Nanobody mutations against a bacterial MOSC domain-containing protein

The target is a bacterial MOSC domain-containing protein: MDTAQQVTLAAKKGIVGNANWGGWRQVTIMEKEIWESVTSSLGVTLDPSTRRANLMVSGIELAHSRDKVVSIGGVRIKMVNETAPCNLMEEACPGLEDALKPNWRGGAFGYVIDDGEITVGDDVCWVEEEA

The starting binder is this nanobody: QVQLQESGGGVVGPGGSLRLACAFSGRISDILIAAWFRQTPGEERDFVAAIYTSDDYTSYGDFVEGRFTITRDNAKNTVNLQMNFLKPEDTADYYCAAMTSDNRTGEFDYWGQGTQVTVSS

A model of the two together, with the target as the first chain:
């Protein structure tokens, strides 16, 4: 996954130019704080792109976020389920897979509700559940 | 845990229509996403369509181009794929799949046996 400062999101599709375009995992998200904590406890320096999540965000907790809606720069994403790590994480660093398995620490995926552009530094917050 | 059975495949001419059905049994209340994939011999499975059980949100592979519609029938515990304007390129084995709430990877856990769709030119 490429590192980008700004991405375009399309409702019902995902991130423009991303391999997940039009699929069931339209956006994958990981918590920056979790990545930092895990790599620190393993004593390694790994680029966040190693996890291969589309977006790395801070200031929210993804654990148990199924059916919640997150707003990132005003673009809403409905959270569906976790994305626990696979063996590629263990191949990148011994112990990484196990460290990311619990409590949605490997991140989560969702689908895109709104069209829009988001930029590094945009606000991230949970949205009240819609009826 | 969850069992899936496809039906509705067959042979049609170009421009024709078929309706596939996937019947679910077992722990069906645990299903988060139901989907259809297709595969031709020697190729990887292609994503066709998905429906999210919480809100009936749908997504489609780009090749669908508005020709297919995935729907859910809760009374029959089925997920259906209405396929219109069929092309020879749509010839494949079609598989239904389910992702359950126990899923942790974001991949589909349960798969049907497949049903053949043949669009003769």
């Amino acid at each position: 996954m490429d590192t980008a400062q700004q991405v375009t999101l399309a409702a019902k599709k995902g991130i423009v130019g991303n391999a997940n375009w039009g699929g069931w995992r339209q956006v994958t998200i990981m918590e920056k704080e979790i990545w930092e904590s895990v790599t620190s406890s393993l004593g390694v320096t790994l680029d966040p792109s190693t996890r291969r999540a589309n977006l790395m965000v801070s200031g929210i907790e993804l654990a148990h976020s199924r059916d919640k809606v997150v707003s990132i720069g005003g673009v809403r994403i409905k959270m569906v389920n976790e994305t626990a790590p696979c063996n590629l994480m263990e191949e990148a660093c011994p112990g990484l897979e196990d460290a990311l398995k619990p409590n949605w620490r490997g991140g989560a995926f969702g689908y895109v509700i709104d069209d829009g552009e988001i930029t590094v530094g945009d606000d991230v917050c949970w949205v009240e559940e819609e009826a | 845990q969850v069992q899936l059975q496809e039906s509705g495949g067959g042979v049609v001419g170009p421009g024709g229509s078929l309706r596939l059905a996937c019947a679910f049994s077992g722990r069906i209340s645990d299903i988060l996403i139901a989907a259809w994939f297709r595969q031709t011999p020697g190729e990887e499975r292609d994503f066709v369509a998905a429906i999210y059980t919480s809100d009936d949100y749908t997504s489609y592979g780009d090749f669908v181009e508005g020709r297919f519609t995935i729907t859910r029938d809760n009374a029959k515990n089925t997920v259906n794929l209405q396929m219109n304007f069929l092309k020879p390129e749509d010839t494949a084995d079609y598989y239904c799949a389910a992702m359950t709430s126990d899923n942790r990877t974001g991949e589909f856990d349960y798969w049907g046996q497949g049903t053949q769709v043949t669009v003769s030119s």

Every structure and binding effect here is a computed prediction, plausible perhaps, but never measured.

1. Problem: What happens when the binder, numbered sequentially like the target, takes I33V, Y57F and R104L? Solution: The variant is predicted to be severely damaging, with no reliable pose. In the starting binder, I33 rests against target V80 and F109, Y57 hydrogen-bonds to the target backbone, and R104 forms a salt bridge with target E82. The mutations shorten the first side chain, remove the second's hydroxyl and neutralize the third, and any of these could matter. The start remains the running best.

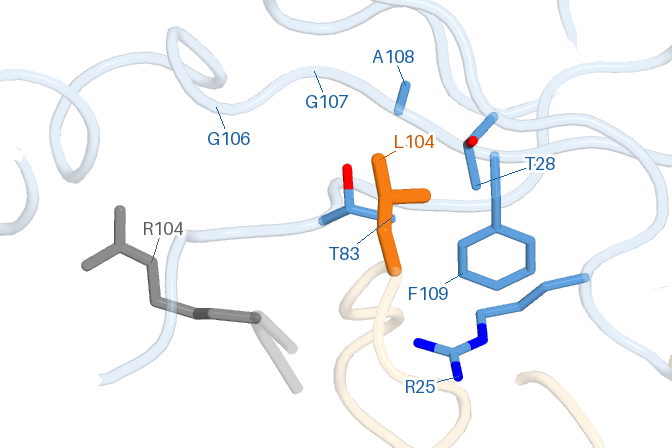
R104L laid onto the earlier pose near target R25, T83 and F109, with the old side chain gray, the new one orange and target residues blue. Only one of the repeated predictions is pictured each time, with dashes for its possible hydrogen bonds; the description keeps to bonds found in a majority of the models.

2. Problem: How does the binder fare with S54D, S59N and G106S? Solution: These mutations are predicted to be damaging and are dropped. In CDR2, S54 hydrogen-bonds to target D67, whereas aspartate sets a like charge beside it, despite pairing with target K78. Binder N59 preserves a bond to target G23. In CDR3, S106 finds new backbone partners while R104 loses its salt bridge to target E82. Either the repulsion or the rearrangement could be responsible.

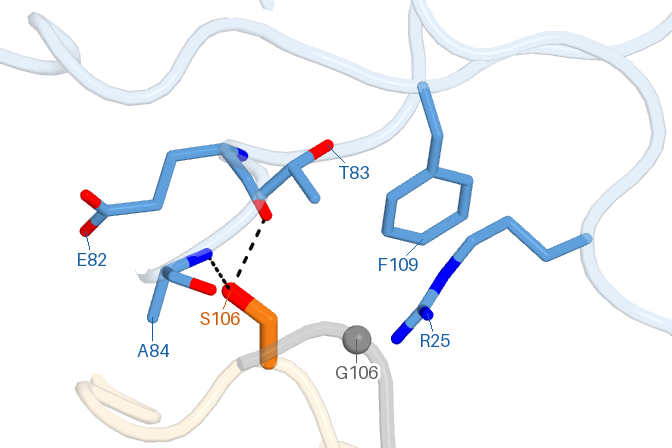
G106S beside target R25, E82 and A84.

3. Problem: What follows from L32N, D55S and R104S? Solution: The predicted effect is highly damaging, and no dependable pose emerges. The binder gives up a CDR1 leucine lying against target R66 and N81, along with the charges that pair its D55 with target K78 and its R104 with target E82. Small neutral side chains cannot replace salt bridges, though the individual costs are unknown.

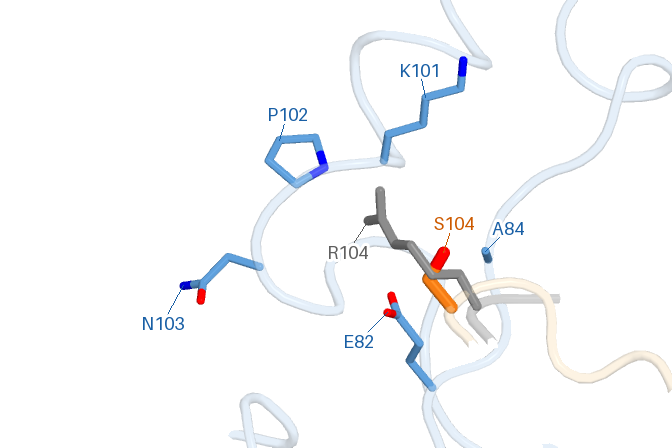
R104S with target E82, A84 and K101.

4. Problem: Suppose CDR3 receives R104Y and T105D. What then? Solution: This pair is predicted to be severely damaging, leaving the binder's placement uncertain. Tyrosine cannot reproduce the arginine's salt bridge to target E82, and aspartate adds negative charge where T105 bonds through its backbone to target R25. A more acidic loop may sit poorly near target E82, but neither mutation is tested alone.

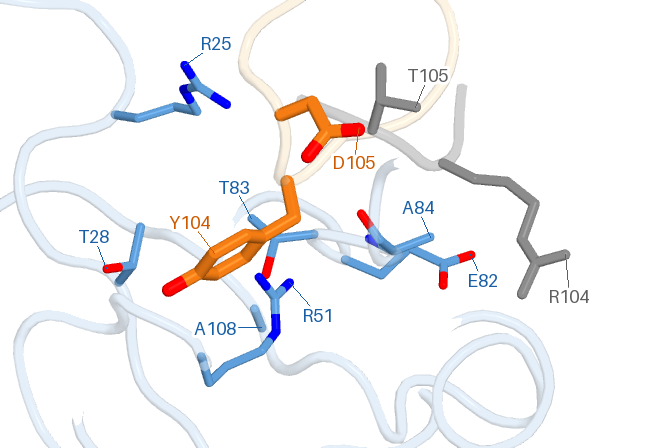
R104Y and T105D laid onto the earlier pose near target R25, E82 and A84.

5. Problem: What do M99L and G106Q do? Solution: They are predicted to be tolerated, about level with the running best, which stays. Binder residue 99 shifts from target F109 to W24. Glutamine at 106 trades a backbone bond to target W24 for hydrogen bonds to R25 and A84 and contact with C86. The binder also loses bonds to target R66 and N81, so gains and losses may cancel.

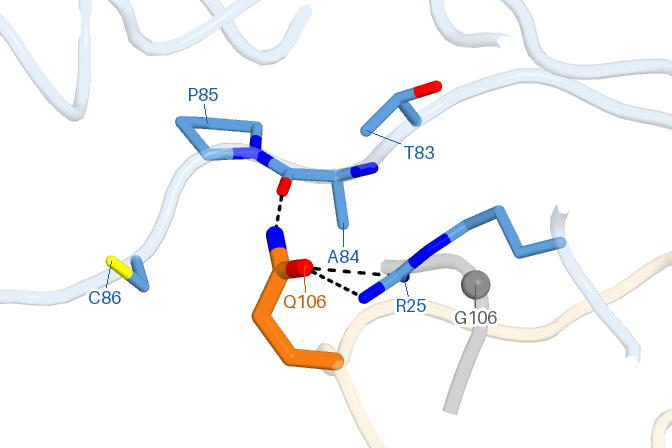
G106Q near target R25, A84 and C86, with the old binder laid onto the new pose.

6. Problem: How do Y52I and S59G play out in CDR2? Solution: The variant is predicted to be damaging. Isoleucine still meets target V80 and Y111 but lacks the tyrosine's hydrogen bond to the W24 backbone. Glycine gives up the serine's bond to target G23 and only grazes G22. Weaker anchoring on this target loop is a plausible cause.

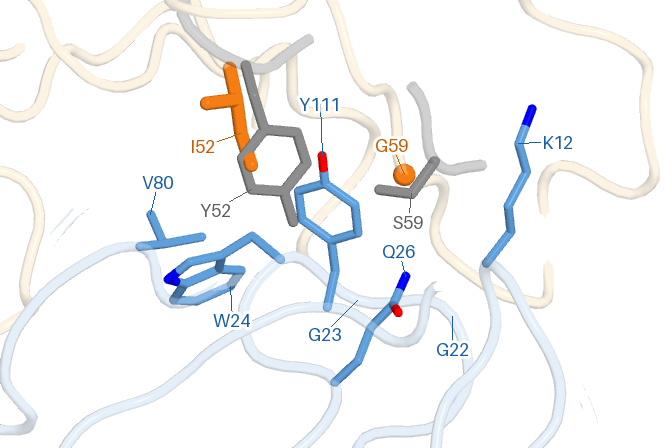
Y52I and S59G with target G22, G23, W24, V80 and Y111.

7. Problem: What is the effect of Y57N with F108Y? Solution: Together they are predicted to be damaging. Binder N57 stays against target K12 and Y111 but loses the tyrosine's bonds to the backbone of K12 and V112, while binder Y108 maintains contact with target W24. A short polar residue may cover the first patch poorly, though the added hydroxyl at 108 could also contribute.

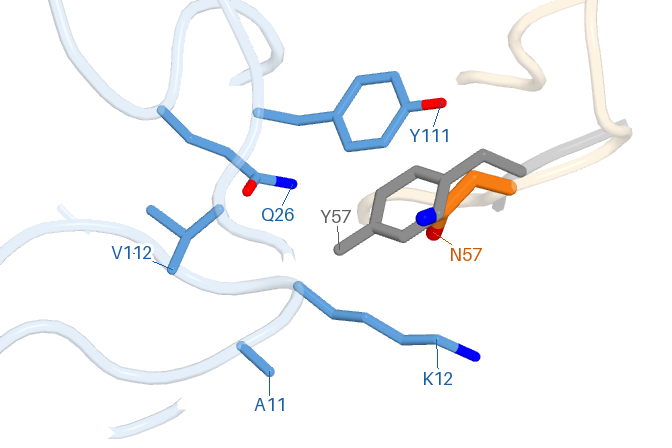
Y57N beside target K12, Y111 and V112.

8. Problem: Where do N103S and F108M leave the binder? Solution: Predicted to be tolerated, they leave it about where it was and are not adopted. Binder residue 103 bonds to target N81 through its backbone, which serine also supplies. Methionine takes over the phenylalanine's contact with target W24, suggesting that a ring is optional here. Binder S101 loses its bond to target R66 with no evident net cost.

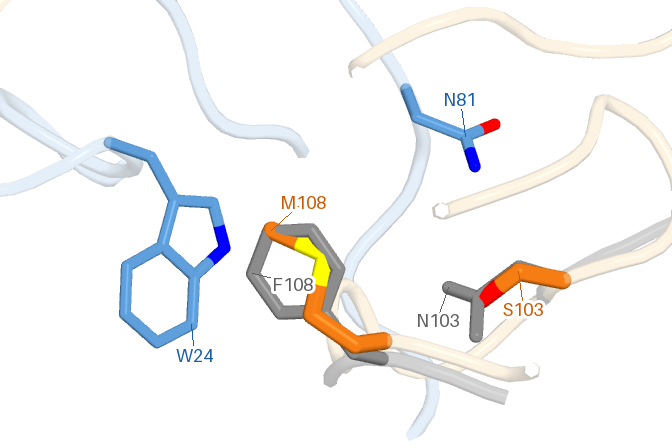
N103S and F108M with target N81 and W24.

9. Problem: What comes of L32R, T100R and G106R? Solution: The combination is predicted to be strongly damaging, and the complex cannot be modelled with confidence. In the running best, L32 lies against target R66 and N81, T100 only brushes N81, and G106 bonds through its backbone to target W24. The arginines may crowd the interface or repel target R66 and R25.

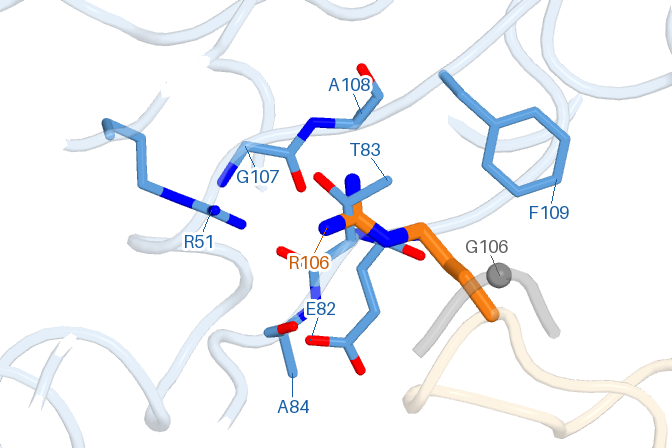
G106R laid onto the earlier pose near target E82, T83, A84 and F109.

10. Problem: How does the binder respond to N103L, R104E and E107K? Solution: A severely damaging effect is predicted, with no trustworthy pose. Binder R104 ordinarily pairs with target E82, and binder E107 with target R25. Reversing both would put like charges together at each site, a likely liability, although the leucine's share is unknown.

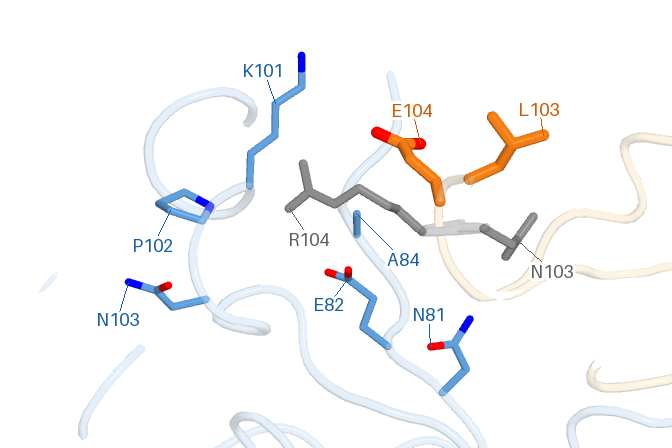
R104E and N103L laid onto the earlier pose near target N81, E82 and K101.

11. Problem: And what of I33F, S59N and E107R? Solution: This variant is predicted to be tolerated, without displacing the running best. Binder F33 touches target W24 and F109, N59 keeps the bond to target G23, and R107 replaces a salt bridge with a like charge near target R25. New contacts, including binder Y52 with target D67, may compensate, or that salt bridge may simply matter little.

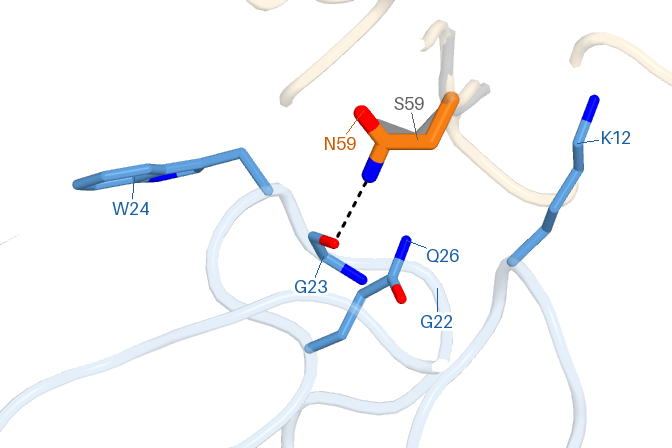
S59N beside target G22, G23 and W24.

12. Problem: What results from Y52Q and G106P? Solution: The pair is predicted to be damaging. Binder Q52 still touches target Y111 but loses V80 and the bond to W24. Proline keeps its position's backbone link to target W24 and adds contacts with R25, T83 and F109. The losses at 52 look the likelier cause, though proline also restricts the loop's shape.

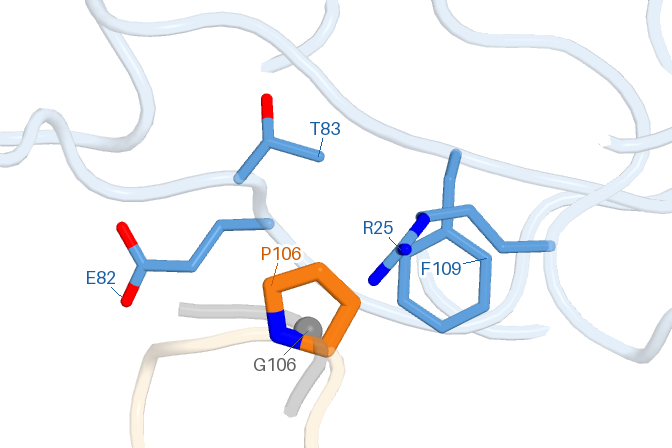
G106P with target R25, T83 and F109.

13. Problem: What should we expect from Y52R, S54W and F108L? Solution: They are predicted to be very damaging, yielding no convincing pose. Arginine puts charge where binder Y52 covers target V80 and Y111, tryptophan adds bulk where S54 bonds to target D67, and leucine replaces a ring facing target W24. A poor fit in CDR2 is plausible but unproven.

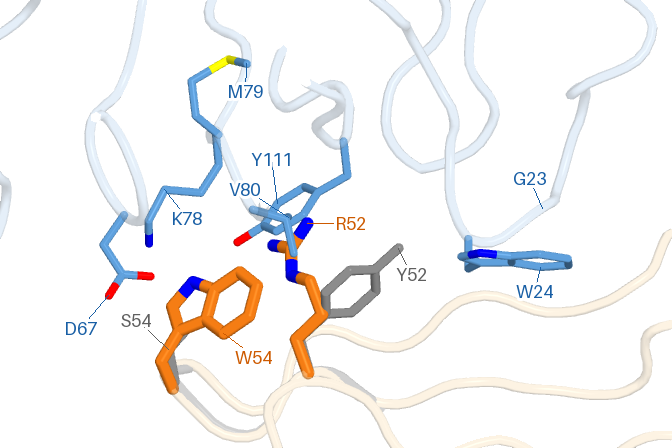
Y52R and S54W laid onto the earlier pose near target D67, V80 and Y111.

14. Problem: How do Y57M and S101R compare with the running best? Solution: They are predicted to be advantageous, and both enter the new running best. Methionine retains contact with target K12 and Y111 without the tyrosine's hydrogen bonds, so those appear dispensable. Binder R101 keeps the backbone bond to target R66 and, despite approaching its positive charge, gains a salt bridge with target D67. Nearby, binder T105 takes over from R104 in bonding to target A84. Either mutation could supply the benefit.

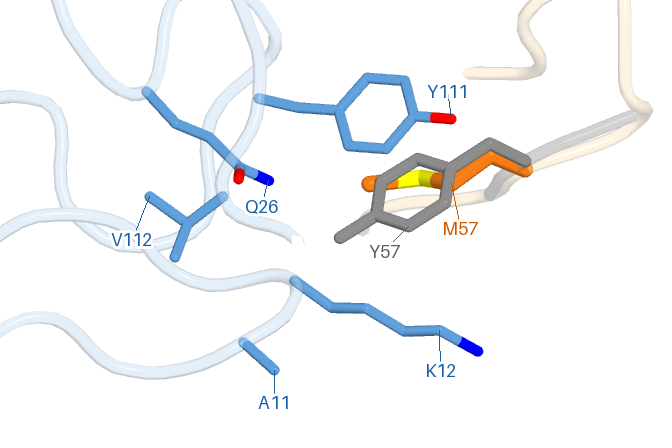
Y57M beside target K12, Y111 and V112.

15. Problem: On this new background, what do M57F, R104Y and T105D bring? Solution: The variant is predicted to be damaging and is set aside. Binder F57 touches target K12 and Y111, as methionine does. Tyrosine at 104 loses contact with target E82 and picks up the A84 backbone bond, while binder residue 105 switches to target R25. Every variant lacking R104 has fared worse, which suggests the arginine matters without isolating it.

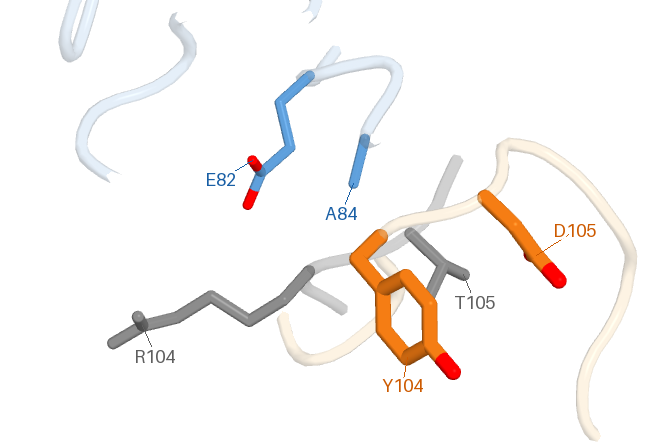
R104Y and T105D with target E82 and A84.

16. Problem: What happens with Y52F, T53I and T105D? Solution: These mutations are predicted to be advantageous and are carried forward. Binder F52 loses a hydrogen bond but stays against target W24, V80 and Y111, suggesting that the ring matters more than the hydroxyl. Residue 53 makes no lasting target contact before or after. Binder D105 bonds through its backbone to target R25 instead of A84, and R104 regains bonds to target A84 and K101. The contacts do not reveal which mutation helps.

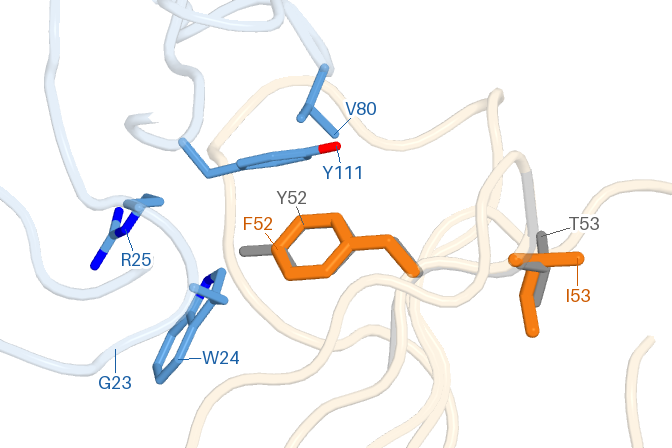
Y52F and T53I with target W24, V80 and Y111.

The best design overall carries Y52F, T53I, Y57M, S101R and T105D, a set predicted to be highly advantageous relative to the start: QVQLQESGGGVVGPGGSLRLACAFSGRISDILIAAWFRQTPGEERDFVAAIFISDDMTSYGDFVEGRFTITRDNAKNTVNLQMNFLKPEDTADYYCAAMTRDNRDGEFDYWGQGTQVTVSS

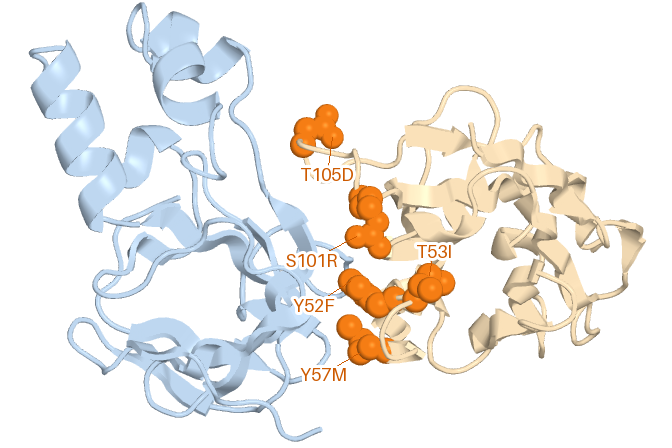
The final complex, with the target pale blue, the binder pale orange and side chains that differ from the start as orange spheres.

What, then, does this target want? The predictions favor hydrophobic cover for target W24, V80, F109 and Y111, supplied by binder I33, F37, F47, F52, M57, M99 and F108. Position 52 seems to prefer an aromatic ring, while 33, 99 and 108 accept some other nonpolar side chains. Around this core, they favor binder R104 facing target E82, acidic D55 and D62 facing target K78 and K13, and a small hydrogen-bonding residue at 59. CDR3, with R101 and D105 in the best combination, holds target W24, R25, N81 and A84 through its backbone.

Since the mutations always come in groups, the cautions are inferences too. The predictions favor binders that avoid replacing R104, removing the ring at 52, placing acid or bulk at 54, putting a short polar residue at 57, or adding several arginines at once near target R66 and R25.